# Side-chain changes in a minibinder against a Streptomyces NmrA family protein

The site on this NmrA family NAD(P)-binding protein from Streptomyces asks a small binder to satisfy several kinds of chemistry at once. A strand edge offers backbone hydrogen bonds, a neighbouring helix mixes glycines and alanines with large nonpolar side chains, and a further helical patch sets an acid among hydrophobic groups. All structures and binding effects described here are computed, and none is measured.

Target sequence: MPVTVLRPTFFMENWHSMMPPAQDGERVASLALDADTPLQMIALGDVGRIAAEAFGAPEEFVGRKTEIAGDELSPRQIAAAFAASDGVPTRFERQPIDEVRRFAPELAAMFDWLGVTGYRADIPTLRRRHPGLLTLEAWLAGSR

Starting binder sequence: MSRVILESPPPPSPRELMTEEFAQKAARVILKYLRKRPDSDSKVSIRFTVEDGMLVFTLEEKP

Here is the predicted structure of the unmutated complex.
Amino acid sequence: MPVTVLRPTFFMENWHSMMPPAQDGERVASLALDADTPLQMIALGDVGRIAAEAFGAPEEFVGRKTEIAGDELSPRQIAAAFAASDGVPTRFERQPIDEVRRFAPELAAMFDWLGVTGYRADIPTLRRRHPGLLTLEAWLAGSR
Amino acid sequence: MSRVILESPPPPSPRELMTEEFAQKAARVILKYLRKRPDSDSKVSIRFTVEDGMLVFTLEEKP
């Protein structure tokens, strides 16, 4: 029985809950990561499109675990992408990991893992196969 | 019949983000974009389960 395994990275749709609305004309993105730690992410629509390709070309996917991402940005770059999307100033503020552990222990485990290991999708190869693969800025422009 | 499995690497996706409501919405979006395939008349179903603490999406194409 043919089985393909895809390993999505951080869903861009998570930004709907993780990026707070502007207060006093500014967004503050609070993540428990260093400002320059890269984070890979993917839009849910692109997960669907890559799954479609996997069904259509099983010899290229079956028996493999393929990590998938459309963009890789640090927290500093994520803040810049949000600011570019709608002109609202956005800055990054590092959240202490111990604060996250107290209220969201599985989220804290994710941040710990991201800071040490992180996602490792081969985005250049994925983009050559899927030229329409969304960056965060492109996803923000379409989702507003 | 073939399958596509969506799984996160360890550690599992955090339940603070991957709520049941989010998983249901994600499943609908994934399926919507999967069904935009230009030459498929096959039916694809999606379900999600918890396996070893991971939320896993299983996509199945039926003839």

In this 63-residue starting design, the first strand pairs with target residues P2 to L6. A proline-rich loop then crosses target E106, L107, M110 and W113, and the binder's helix lies along the target helix that runs from L44 to F55. Each trial alters the current lead, initially the starting design, and is compared with it. Changes always refer to binder residues.

## The helix and the start of the paired strand

Trial 1 is L34I+E61I. Binder L34 rests against target A51, A52 and F55, and E61, on the third strand, also meets F55. The variant is a poorer predicted binder. I61 still touches F55, but I34 reaches only the two alanines, and binder V44 also loses F55. Thinner coverage of this ring may contribute, although the two changes cannot be separated.

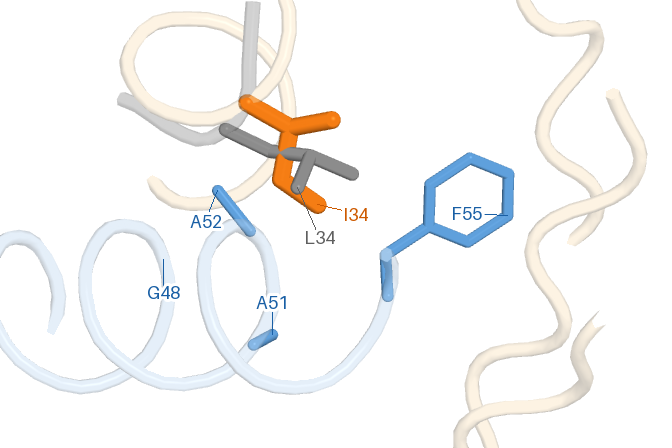
L34I beside target A51, A52 and F55, with the old side chain in gray, the new one in orange and target residues in blue, as in the other close-ups. The close-ups each come from a single predicted structure, whose polar contacts are dashed; some don't hold up in repeat predictions, and the text doesn't count them.

Trial 2 makes the single change R3L in the first strand, where the arginine touches target M1 and forms backbone hydrogen bonds with P2 and T4. This is predicted to be helpful, and the variant becomes the current lead. Leucine preserves those interactions and adds target V3. An uncharged hydrocarbon side chain probably suits the methionine and valine better than arginine does.

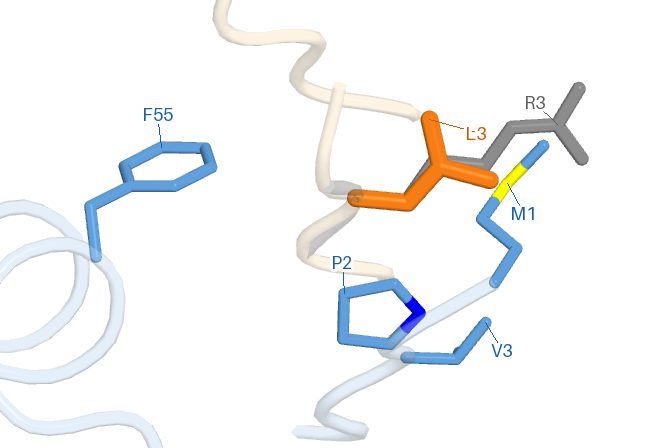
R3L with target M1, P2 and V3.

Trial 3 combines Y33T+P38R in the helix. Y33 lies over target G45, G48 and R49, while P38 has no lasting contact. The result is a better predicted binder, and both changes are carried forward. T33 covers less surface but hydrogen-bonds to the backbone of target G45, and R38 reaches A52. Glycine leaves its backbone accessible to a short polar side chain, and removing a proline may regularize the binder helix. Either effect could account for the gain.

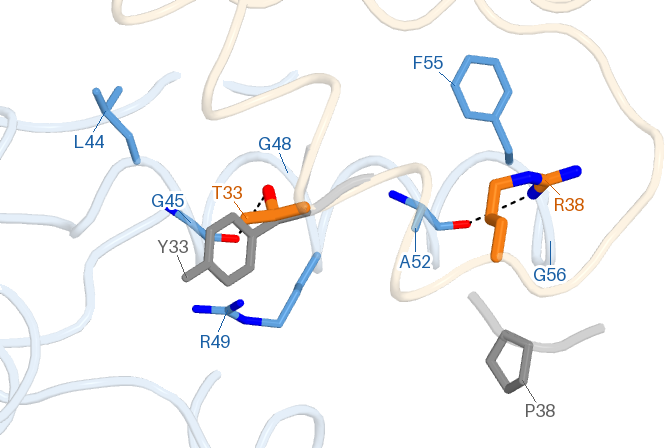
Y33T and P38R with target G45, G48, R49 and A52.

## The proline-rich loop and the helix face

Trial 4 is P9F+P10A+R38I+E61I. In the loop, P9 touches target R7 and Y119 and P10 touches W113; R38 and E61 meet target A52 and F55, respectively. The set is predicted to be harmful. F9 extends to target E67 and W113, A10 adds Y119, and both isoleucines keep the old partners. However, the hydrogen bonds from binder residue 9 to target Y119 and from T33 to G45 disappear. The added packing may not repay these losses, but no single change can be blamed.

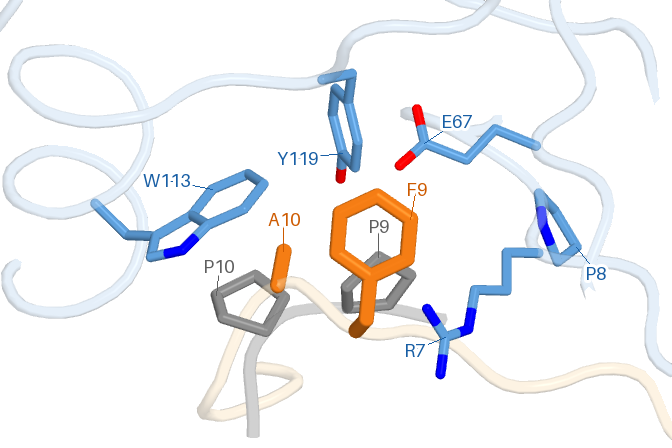
P9F and P10A among target R7, E67, W113 and Y119.

In trial 5, A26V enlarges a helix residue that sits against target L44. The variant is a much poorer predicted binder. Valine gains target F11, yet the binder loop loses contacts with target R7, N14 and W113. The likely explanation is that this position has little spare room, so extra bulk disturbs the fit elsewhere.

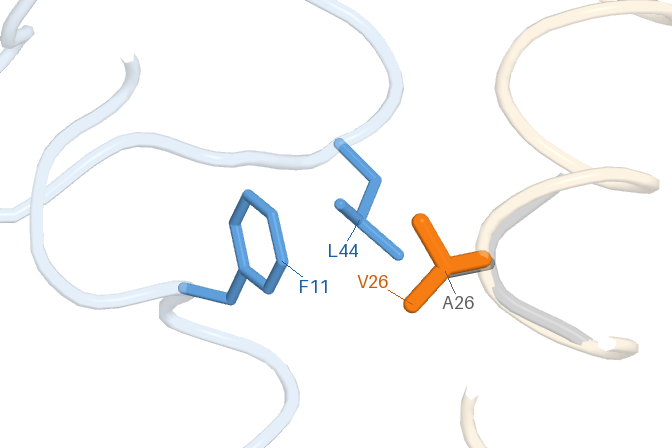
A26V with target F11 and L44.

Trial 6 introduces P10M+L34I+F57Y+E60A. P10 lies on target W113, and L34 on G48, A51, A52 and F55. On the third strand, F57 and E60 only graze target F11 and F55, respectively. Together the changes are predicted to be harmless, with no clear gain, and the current lead stays. M10 adds target M110, I34 again loses F55, Y57 has no stable partner and A60 remains marginal. Gains and losses may cancel. Since L34I is tolerated in this company, it need not have caused the decline in trial 1.

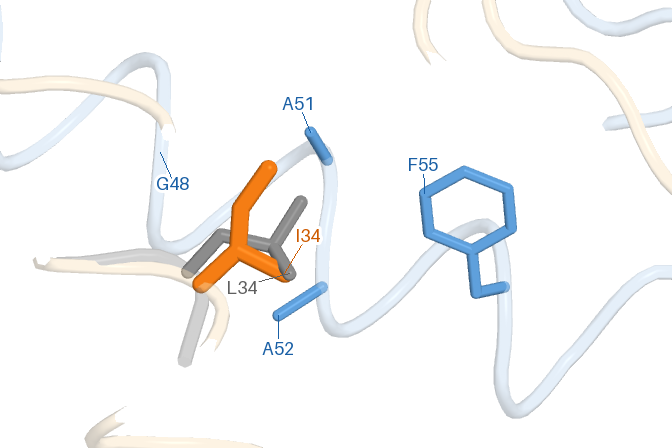
L34I with target G48, A51, A52 and F55.

Trial 7 pairs R28E+I30T in the helix. R28 makes no sustained target contact, whereas I30 packs against target L44 and V47. The pair is predicted to be very harmful. E28 also stays clear of the target. T30 leaves the old partners for G48, A51, A52 and F55, and hydrogen-bonds to the G48 backbone. This suggests that the helix slips when it loses a hydrophobic anchor, although the charge reversal could also matter.

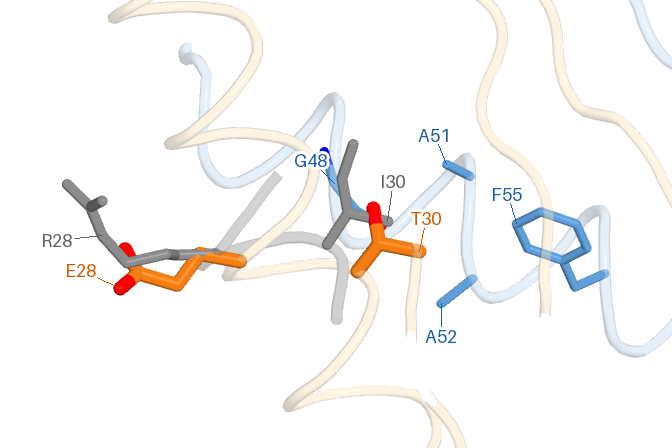
I30T and R28E near target G48, A51, A52 and F55, with the old binder laid onto the new pose.

## The strand pairing and the surfaces that flank it

Trial 8 is E7R+A26V+V29S+V44K. Binder E7 touches target V5, pairs with the L6 backbone and forms salt bridges with R7 and K65. Binder A26 and V29 both meet target L44, and V44 meets F55. A much poorer predicted binder results, and its pose shifts. The new arginine keeps the backbone pairing but sits near the like charge of target R7. V26 adds target V47, S29 moves to G45 and G48, and K44 loses F55. Charge repulsion and lost nonpolar packing are plausible causes, but A26V is already costly alone.

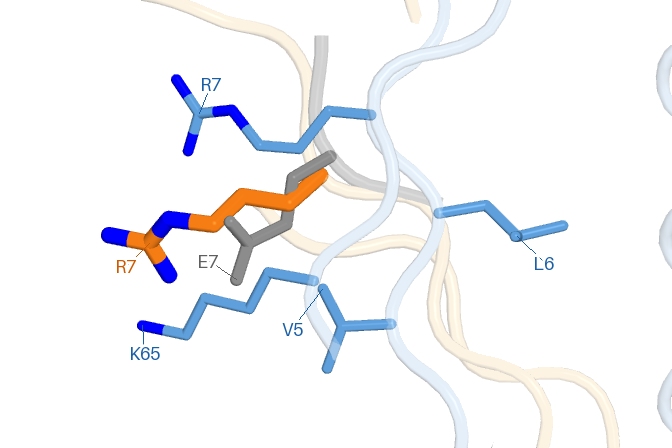
E7R with target V5, L6, R7 and K65.

Trial 9 applies P14E+E16Y to the loop. P14 nestles against target E106, L107 and M110. E16 touches A104 and E106 and, despite the nearby like charge, hydrogen-bonds to the backbone of target E106 and L107. The predicted effect is strongly harmful. Neither new residue holds a contact, and binder R15 loses its backbone hydrogen bond to target E106. The loop probably depends on the proline's shape, the glutamate's ability to accept hydrogen bonds, or both.

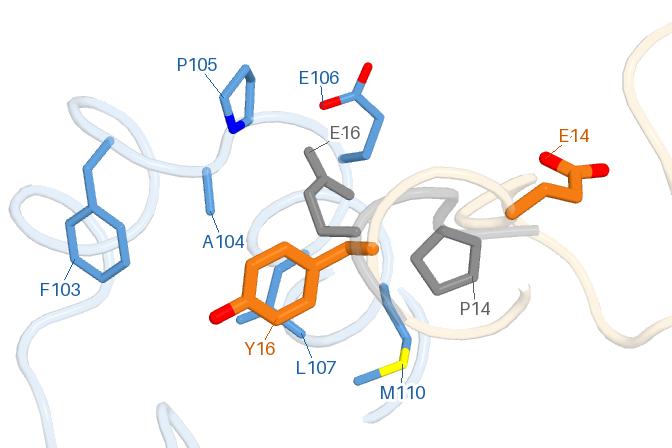
P14E and E16Y beside target A104, E106, L107 and M110.

Trial 10 is L3M+A26L. Binder L3 contacts target M1 and V3 while pairing with the strand edge, and A26 faces target L44. This variant is a far poorer predicted binder. M3 reproduces the leucine's contacts. L26 adds target F11, while the loop loses interactions with target A104, E106 and W113. The resemblance to trial 5 points to crowding at position 26, though L3M is not tested separately.

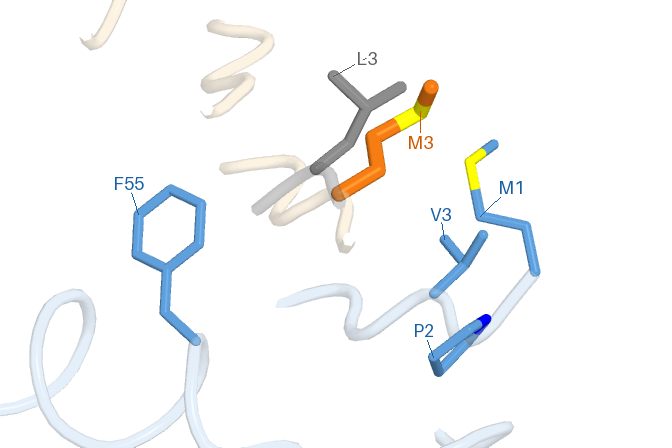
L3M with target M1, P2 and V3.

Trial 11 combines L3H+V4N+E7N+E60R. Along the paired strand, L3 covers target M1 and V3, V4 covers target L6 and F55, and E7 bridges to R7 and K65. E60 only brushes target F55. The combination is predicted to be severely harmful. No reliable bound arrangement emerges, so new contacts cannot be assigned. Replacing two nonpolar residues and the acid may undermine the strand pairing, particularly as asparagine favors strand geometry less than valine does.

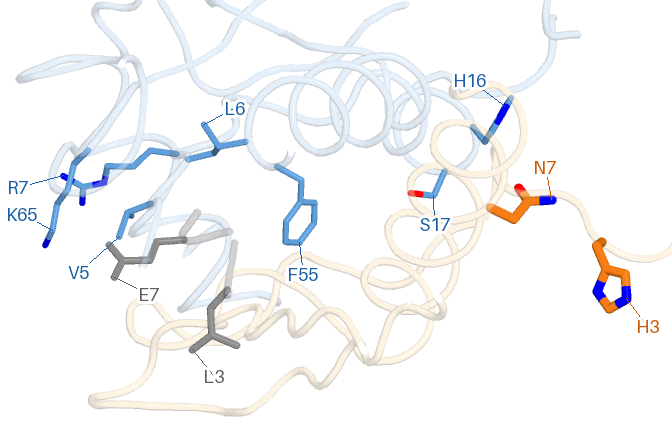
L3H and E7N with target residues including V5, L6, R7 and K65, the variant laid onto the earlier design's pose.

## Packing around the target helix and strand

Trial 12 makes I30T alone, at the helix position that contacts target L44 and V47. The outcome is a much poorer predicted binder. As in trial 7, threonine moves to target G48, A51, A52 and F55, and the loop loses packing against R7 and W113. I30T is therefore sufficient for a large predicted loss without R28E. Its hydrogen bond to the target G48 backbone apparently cannot replace the isoleucine's nonpolar fit.

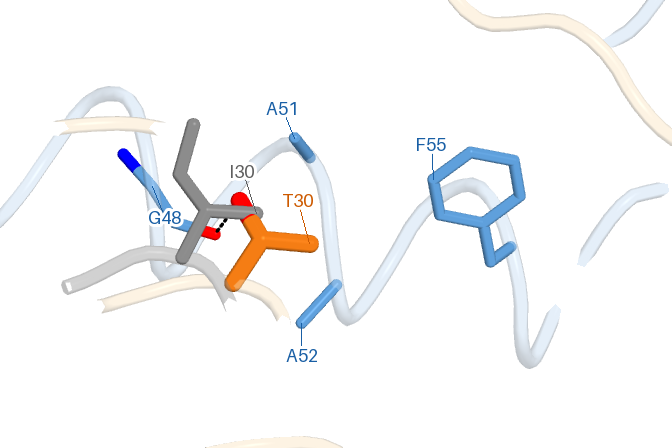
I30T with target G48, A51, A52 and F55, the old binder laid onto the new pose.

Trial 13 is V4I+S8I+P9F+V29I. V4 touches target L6 and F55, and S8 lies just within reach of target P8 and F11. P9 meets target R7 and Y119, and V29 meets L44. The set is predicted to be helpful, and all four changes enter the current lead. I4 adds target A51 and A54, and I8 now packs against P8 and F11. F9 retains target R7 and the backbone hydrogen bond to Y119, while I29 stays on L44. Fuller hydrophobic packing by strand-favoring isoleucines is a reasonable explanation, but individual contributions are unresolved.

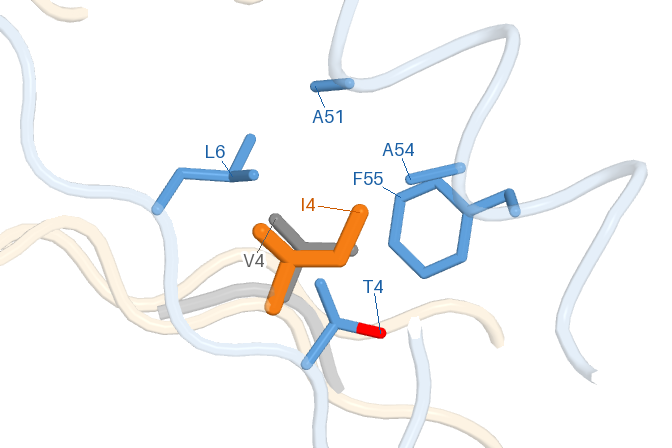
V4I with target L6, A51, A54 and F55.

## The loop, the strands and the start of the helix

In trial 14, P14I replaces the loop proline that lies against target E106, L107 and M110. The variant is a poorer predicted binder. Isoleucine makes only glancing contact with E106, and binder P12 loses that same partner. Because neither glutamate nor isoleucine holds this patch, the proline's compact ring and restricted backbone probably matter more than hydrophobicity alone.

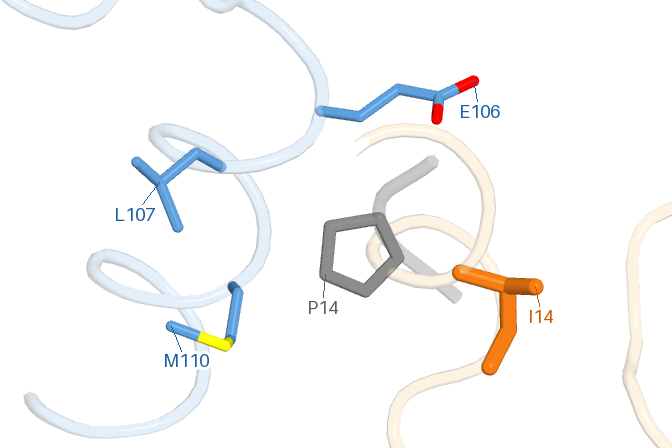
P14I with target E106, L107 and M110.

Trial 15 is E60Q, at a third-strand position that scarcely reaches target F55. The change is predicted to be harmless but brings no evident benefit, and it is not kept. Glutamine is equally peripheral, which suggests that the charge here matters little.

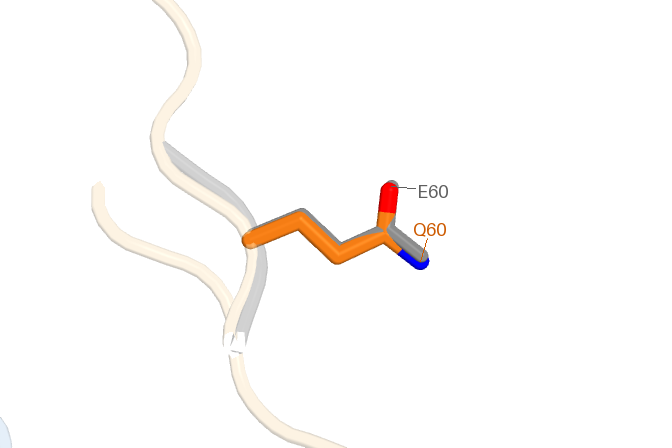
E60Q, with no target residue close enough to be drawn.

Trial 16 joins A26V+E61I, at residues that touch target L44 and F55, respectively. The pair is predicted to be highly harmful. I61 keeps F55 and V26 again adds target F11, while the loop loses contacts with target R7, E106 and M110. Crowding at position 26 could explain this without any contribution from E61I.

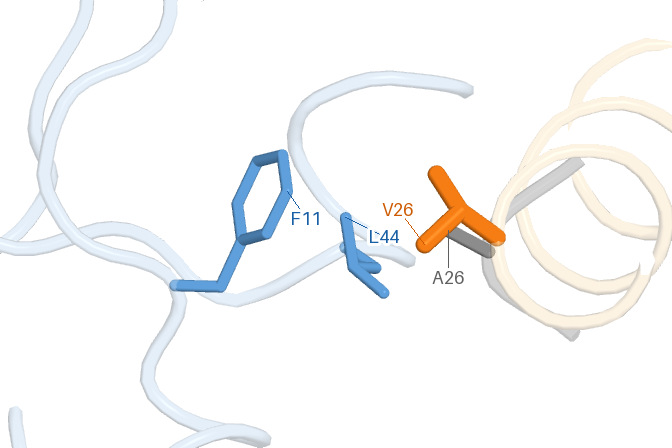
A26V with target F11 and L44.

Trial 17 is L6T+K25E. Binder L6 packs against target L6, P8 and V47, whereas K25, in the helix, has no persistent partner. This gives a poorer predicted binder. T6 retains only target P8, E25 makes no stable contact, and the start of the binder strand loses its hold on target M1 and P2. Threonine is probably too short and polar for the leucine's place, although an effect of K25E is not excluded.

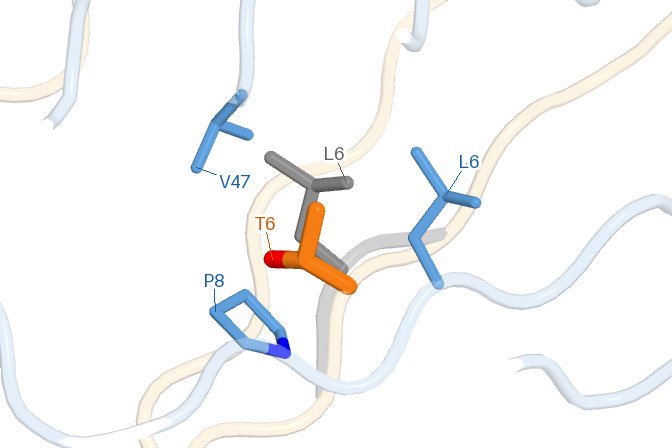
L6T with target L6, P8 and V47.

Trial 18 introduces F22Q+A26V in the helix, where F22 rests on target F11 and E13 and A26 on L44. The variant is a far poorer predicted binder. Q22 moves to target L44, V26 adds V47, and binder K25 forms a salt bridge with target E13. Meanwhile, binder L6 and I8 both lose target P8. Removing the aromatic ring may add to the damage, but the presence of A26V prevents a separate verdict.

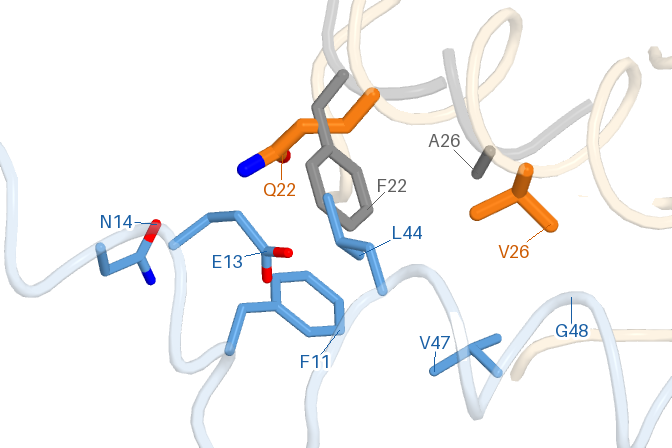
F22Q and A26V with target F11, E13, L44 and V47, the old binder laid onto the new pose.

## What the target wants from a binder

The best design is that of trial 13, which carries R3L+V4I+S8I+P9F+V29I+Y33T+P38R. It is a far better predicted binder than the starting design, and its interface is modelled with confidence.

Final binder sequence: MSLIILEIFPPPSPRELMTEEFAQKAARIILKTLRKRRDSDSKVSIRFTVEDGMLVFTLEEKP

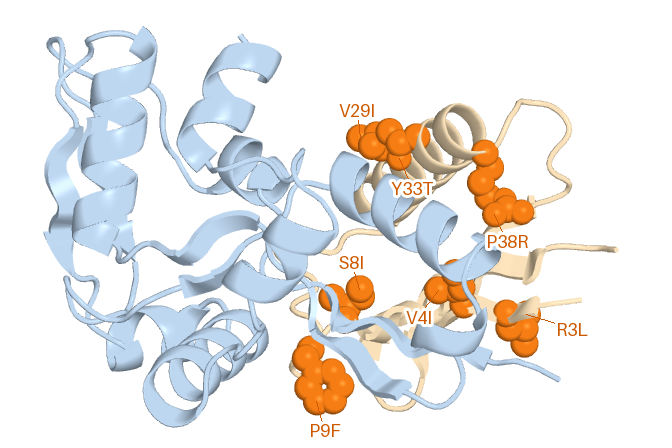
The whole final complex, with the target in pale blue, the binder in pale orange and side chains that differ from the start as orange spheres.

The predictions favor a binder strand that pairs with target P2, T4 and L6 and presents nonpolar side chains at positions 3, 4, 6 and 8. Of these, only the benefit of leucine at position 3 is shown in isolation. An acid at binder position 7 complements target R7.

On the binder helix, they favor alanine at position 26 and isoleucine at 30, both against target L44, with I29 alongside. T33 and R38, adopted together, hydrogen-bond to the backbone of target G45 and A52 in the final model. In the loop, the favored arrangement keeps binder P14 against target E106, L107 and M110, with E16 hydrogen-bonded to the target backbone nearby. Binder position 60 appears permissive.

The predictions argue most clearly against enlarging binder A26, placing threonine at position 30 or replacing P14. With less certainty, they also disfavor polar replacements for the strand's hydrophobic residues and a positive charge at position 7. A new contact is not enough to improve predicted binding, and it appears most useful when the strand, loop and helix all remain seated.